# Reading a nanobody interface, swap by swap

The target is a Roadblock/LAMTOR2 domain-containing protein from Gemmatimonas: MATIRDLVNTLRRRDGVDAAVVLGRDGLLIDGTASDALDAEGLAAHVPPMALAAVEMGFAAQRGDFGLMVLEYSRGSVIVTSLSSDAFLLVLLQPEANLATLLYELRRHRAQLSALV

The starting binder is a nanobody: QVQLVETGGGLVQPGGSLKLSCAASGSSISDYVMGWYRQAPGKQRELVATMVLDLGIVSEDSVKGRFTISRDNAKNTVYLQMNSLKPEDTAVYYCNADEKTPSGRDYWGQGTQVTVSS

A model of the two together, with the target as the first chain:
Amino acid sequence: MATIRDLVNTLRRRDGVDAAVVLGRDGLLIDGTASDALDAEGLAAHVPPMALAAVEMGFAAQRGDFGLMVLEYSRGSVIVTSLSSDAFLLVLLQPEANLATLLYELRRHRAQLSALV
Amino acid sequence: QVQLVETGGGLVQPGGSLKLSCAASGSSISDYVMGWYRQAPGKQRELVATMVLDLGIVSEDSVKGRFTISRDNAKNTVYLQMNSLKPEDTAVYYCNADEKTPSGRDYWGQGTQVTVSS
């Protein structure tokens, strides 16, 4: 049976993934790792305010429940996706990472991944 | 363009075990999200387990703890280990390969019958 630690590890092995972090709705780290220069707990703590804003946008736009957001920056991207009512996944990507393939896997199979939490 | 062949089905008594194999040819299974589905008579096909992000995930609550998905990349084969089998596990089991691209297609095997009966 796959675990949250297994999810973190498999994501971190992908080329260009600097961080993979699973966190609770309160922003506390459940499990995750990041490259030496980064603070996994710090990354996790930023998620709840962003998720709240995304939920409010979905409500205002009448688009339903929040699923996933991508934040593009000059030196890479951040993916934040809901895994369950209780957990989020954050993935930090370098510019050369294959963002499209990872997004496809997360979107298509998020329901299966939610079984881990 | 992958071809999938399931083997290992059969008749087994309740409490027994079977191991299904899905041998792939034409493409590497690493290019696909591999999964096992089943279809019981008169029911819709349902997802049992998948290899998502290279993790084996069992999706069907009634088989959690009893079924395990695994793979052998060198043999280009995916497995479903089925333990503590029950009559309600009786179904045709199908292997599925879902391409890891937005334009990706699903590929299906012919299925293998599993019958659990006293």

The site is mostly helical, spanning target residues M1 to R14 and T101 to L116. Each chain is numbered sequentially, without antibody numbering, and every swap is in the binder. Structures and binding outcomes alike are computed, not measured.

## V33T

V33, in CDR1, rests against target H109. Would you expect V33T to help the binder engage? Yes, it is predicted to help, and it becomes the best design so far. Threonine keeps the packing and adds a hydrogen bond to H109, probably the source of the gain.

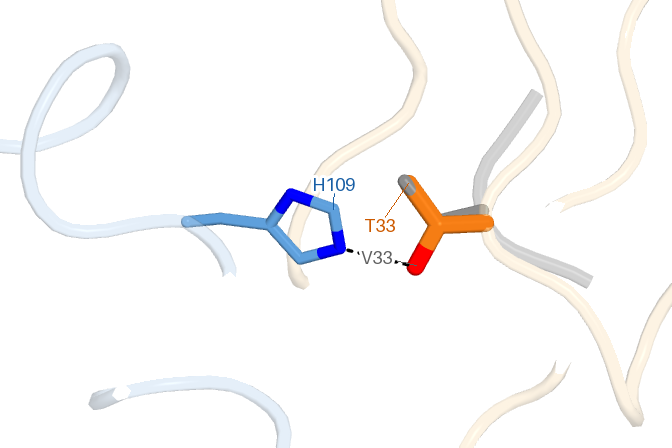
V33T beside target H109, with the old side chain gray, the new one orange and target residues blue. Here and below, any dashes link polar atoms that lie close in one sampled model; the text goes by what most predictions agree on, which may be fewer bonds.

## T33M+L53Q

T33 bonds to target H109, while L53, in CDR2, touches target L11, E105 and L113 and bonds to T10 through its backbone. With T33M+L53Q, is binding predicted to drop? Yes, sharply. Methionine reaches more target residues but loses its position's hydrogen bond, and glutamine turns to target T10 and R14. Lost hydrophobic packing may matter, though either swap could be responsible.

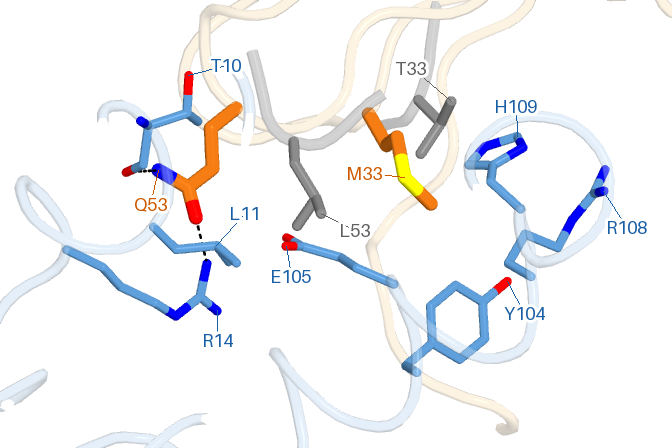
L53Q and T33M with target T10, L11, R14, Y104, E105, R108 and H109.

## V58M+E99Y

V58, in CDR2, has no lasting target contact, and E99, in CDR3, grazes target Y104. Does V58M+E99Y improve on the best design so far? No, predicted binding declines. The contacts are unchanged and offer no explanation.

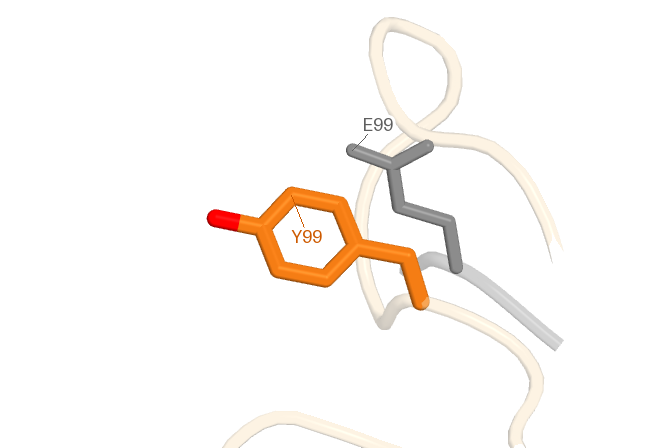
E99Y, with no target residue near enough to draw.

## G56F+T101V

G56, in CDR2, brushes target A2, and binder T101, in CDR3, makes a backbone hydrogen bond to target Y104. Does G56F+T101V retain, exceed or fall short of the best binding so far? It falls short in the prediction. Both contacts persist, but binder L53 loses target L11. Replacing a flexible glycine might strain the loop.

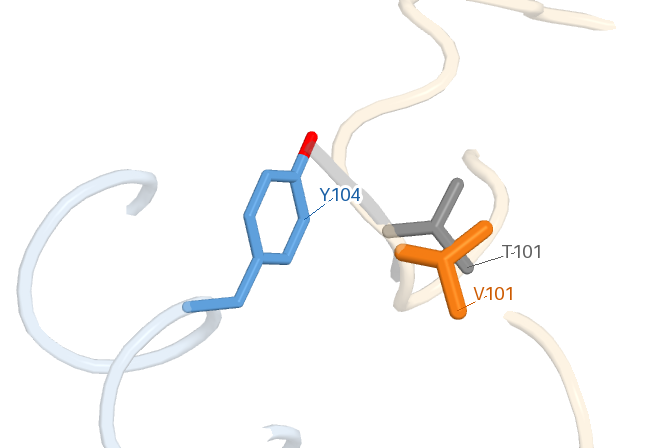
Binder T101V beside target Y104.

## D54S+G56H

In CDR2, D54 and G56 only skim target T10 and A2, respectively. Is D54S+G56H predicted to strengthen or weaken binding? It is predicted to weaken it, with contacts unchanged. Both pairs that replace G56 fare worse, hinting that glycine suits this loop, though neither isolates it.

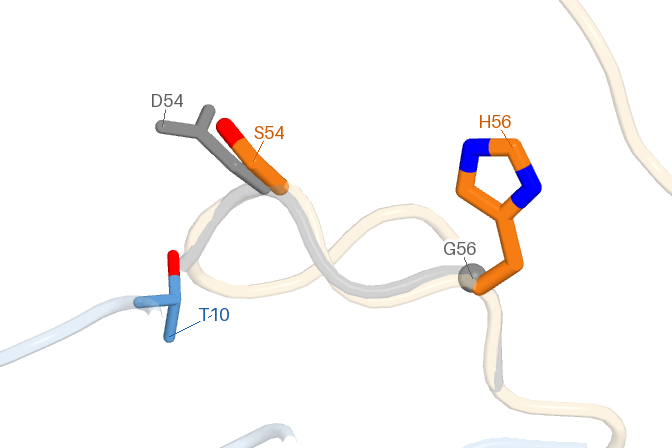
G56H and D54S with target T10.

## T50L+L55G

In CDR2, T50 grazes target Q112, and L55 lies against target D6, L7 and T10. Is binding enhanced by T50L+L55G? No, predicted binding is greatly diminished, and no reliable pose emerges. Glycine has no side chain to cover that helix, a plausible cause, although L50 may contribute.

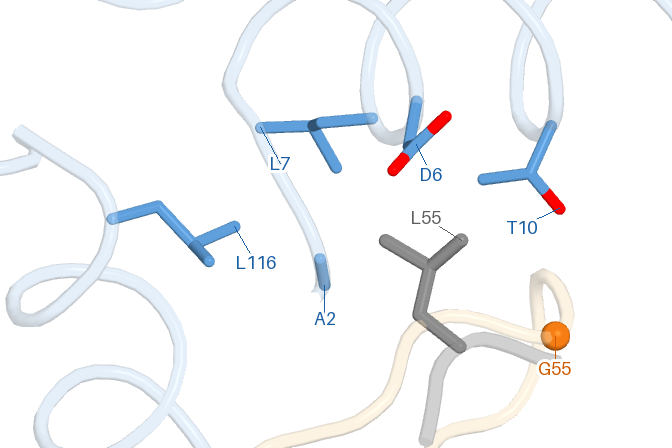
L55G, laid onto the earlier pose, with target A2, D6, L7, T10 and L116.

## V58A

V58 makes no consistent contact with the target. Would you expect V58A to help? No, predicted engagement seems unaffected, and the swap is not kept. Alanine also makes no lasting contact, so this side chain probably contributes little directly.

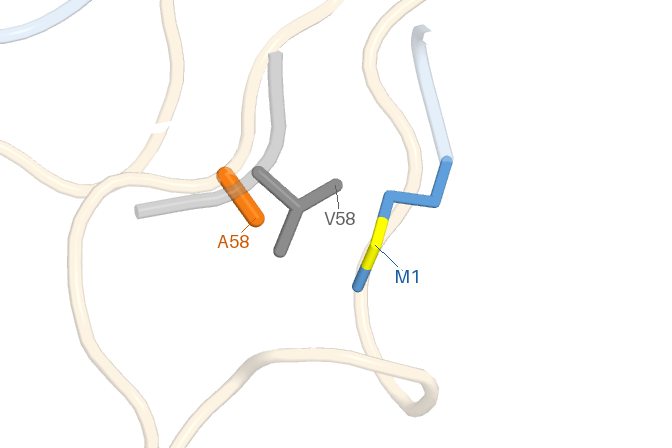
V58A with target M1.

## T50F+I57S

T50 lightly touches target Q112, and I57, also in CDR2, packs against it. Assume T50F+I57S is introduced: is binding predicted to drop? Yes, steeply, leaving the pose uncertain. Phenylalanine may crowd the interface, or serine may remove useful packing.

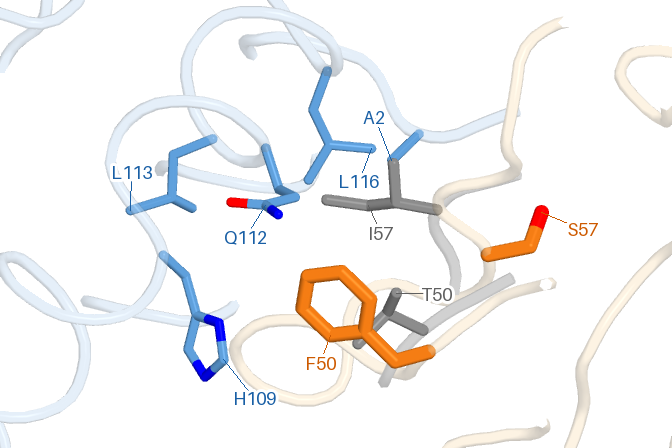
I57S and T50F with target A2, H109, Q112, L113 and L116.

## T50V

T50 sits just within reach of target Q112. Does T50V bind better than the best design so far? No, predicted binding is on a par, and T50 stays. Valine packs against Q112, but binder T33 loses its hydrogen bond to target H109, so the effects may cancel.

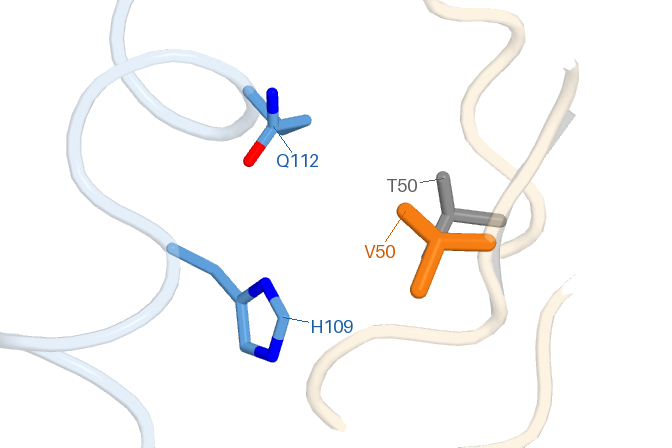
T50V with target H109 and Q112.

## L53F+K100L

L53 touches target L11, E105 and L113, while K100, in CDR3, forms a salt bridge with E105. Does L53F+K100L retain, exceed or fall short of the best binding so far? It is predicted to fall far short. Phenylalanine touches more of the target, and binder D54 gains bonds to target T10 and R13, but leucine cannot pair with E105. More contacts need not mean a better fit.

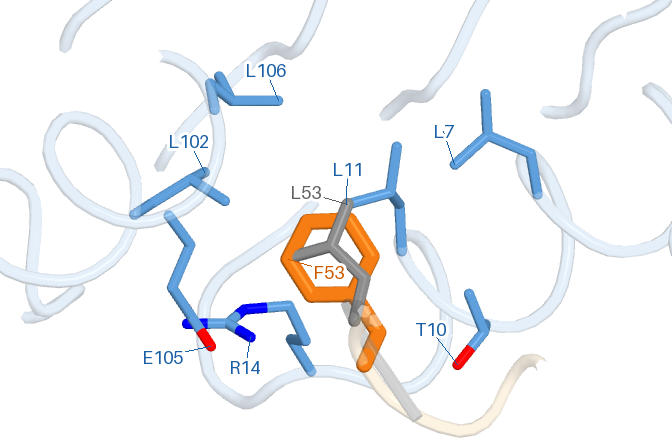
L53F with target L7, T10, L11, R14, L102, E105 and L106.

## T101M

Binder T101 bonds to target Y104 through its backbone. Is T101M predicted to strengthen or weaken binding? Neither: it stays about level, and the swap is left behind. Methionine only grazes Y104, suggesting that this hydrogen bond is dispensable.

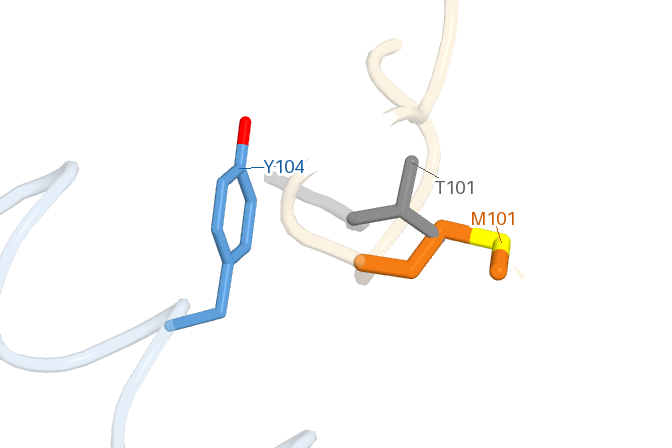
Binder T101M beside target Y104.

## T33S

T33 both packs against target H109 and hydrogen-bonds to it. Is binding enhanced by T33S? No, the prediction is essentially unaltered, and threonine stays. Serine keeps the bond without the packing, which points to the hydroxyl as the useful feature.

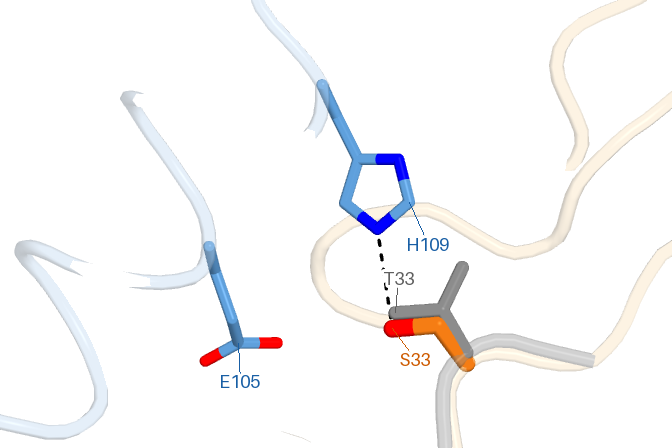
T33S with target E105 and H109.

## V52A+S59P

In CDR2, V52 contacts target H109 and L113, and S59 brushes target Q112. Would you expect V52A+S59P to help? Yes, predicted binding improves, and both swaps join T33 in the best design so far. Alanine retains only H109, proline packs against Q112, and binder L53 loses target L11. Proline may also stiffen the backbone, but neither swap can take the credit alone.

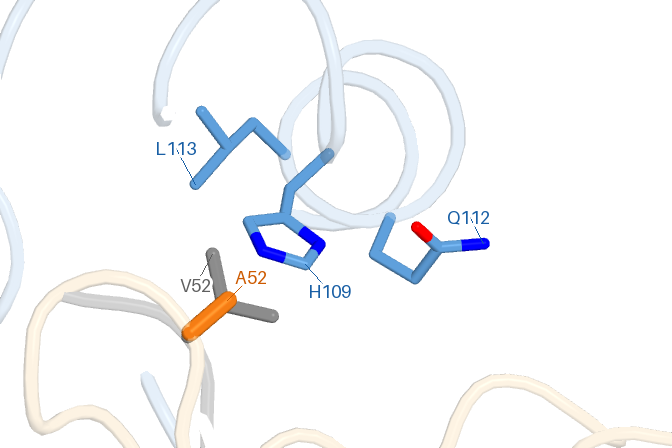
V52A with target H109, Q112 and L113.

## K100F

K100 now lies against target T101 and E105. With K100F, is binding predicted to drop? Yes, heavily, with no dependable pose. As with the earlier leucine, a hydrophobic group replaces a positive charge beside acidic E105, which probably suits lysine better.

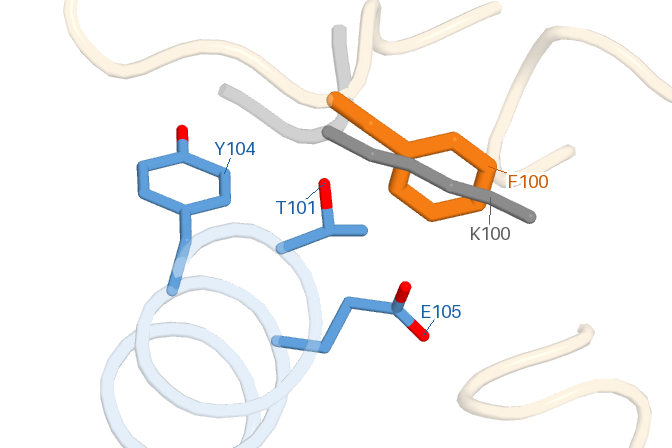
K100F with target T101, Y104 and E105.

## L55P+D98N

L55 covers target D6, L7 and T10. D98, in CDR3, packs and hydrogen-bonds with target Y104 and forms a salt bridge with target R108. Does L55P+D98N improve on the best design so far? No, predicted binding declines severely, and the pose is unresolved. Proline could distort the loop and asparagine lacks the charge, so either might be responsible.

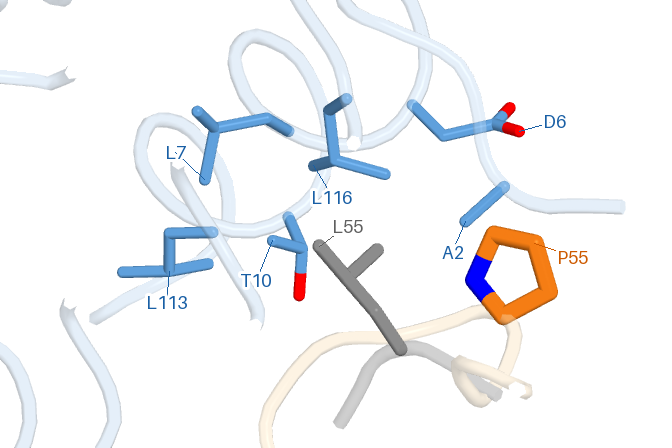
L55P, laid onto the earlier pose, with target A2, D6, L7, T10, L113 and L116.

## L53Y

L53 packs against target E105 and L113, with its backbone bonded to target T10. Does L53Y retain, exceed or fall short of the best binding so far? It falls far short in the prediction, without a trustworthy pose. Alongside the glutamine and phenylalanine rounds, this suggests a space suited to leucine's size and nonpolar character.

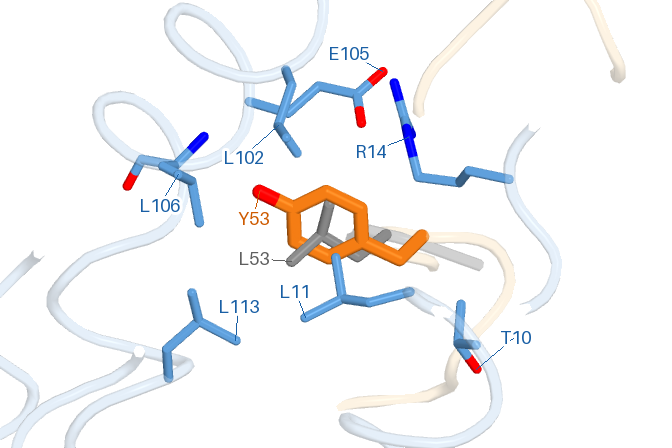
L53Y with target T10, L11, R14, L102, E105, L106 and L113.

## L55Q

L55 rests on target D6, L7 and T10. Is L55Q predicted to strengthen or weaken binding? It is predicted to weaken it greatly, and no clear pose forms. Glutamine is similar in size but polar, so this patch seems to need leucine's hydrophobic bulk, which glycine and proline also fail to match.

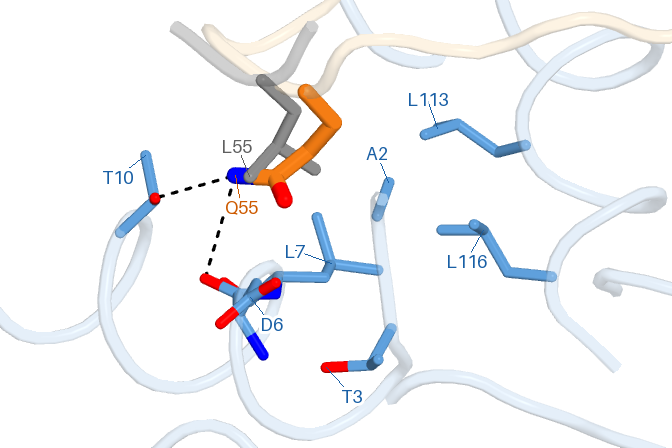
L55Q with target A2, T3, D6, L7, T10, L113 and L116.

## The resulting design

The overall best carries V33T+V52A+S59P: QVQLVETGGGLVQPGGSLKLSCAASGSSISDYTMGWYRQAPGKQRELVATMALDLGIVPEDSVKGRFTISRDNAKNTVYLQMNSLKPEDTAVYYCNADEKTPSGRDYWGQGTQVTVSS

Its predicted binding is far better than the start's, and its interface is confidently modelled.

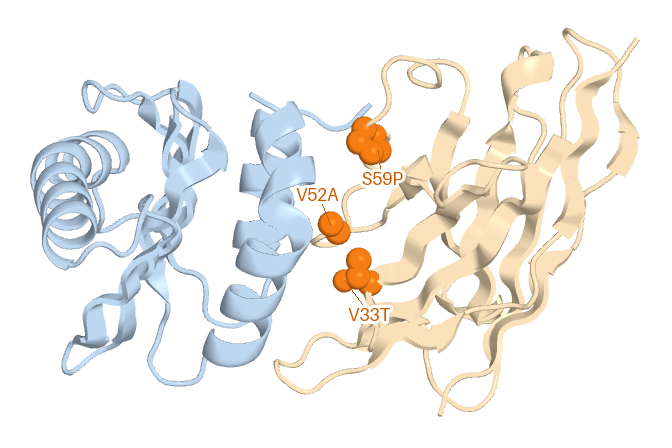
The final complex, with the target pale blue, the binder pale orange and changed side chains as orange spheres.

## What this target wants

The predictions favor leucines at binder positions 53 and 55, against target E105 and L113 and the helix bearing D6, L7 and T10. They also favor lysine at 100 near target E105. Aspartate at 98, paired with target R108, and isoleucine at 57, against target Q112, look worth keeping, though neither is changed alone.

Facing target H109, a small hydroxyl-bearing residue is favored at binder position 33, even though the final model shows only packing there. Alanine at 52 and proline at 59 are favored as a pair. Binder positions 58 and 101 tolerate some change, and 50 accepts valine.

The predictions argue against aromatic rings at binder position 53, polar or shortened side chains at 55, and hydrophobic replacements at 100. Bulk at 50 and replacing G56 are also suspect, on the weaker evidence of paired swaps.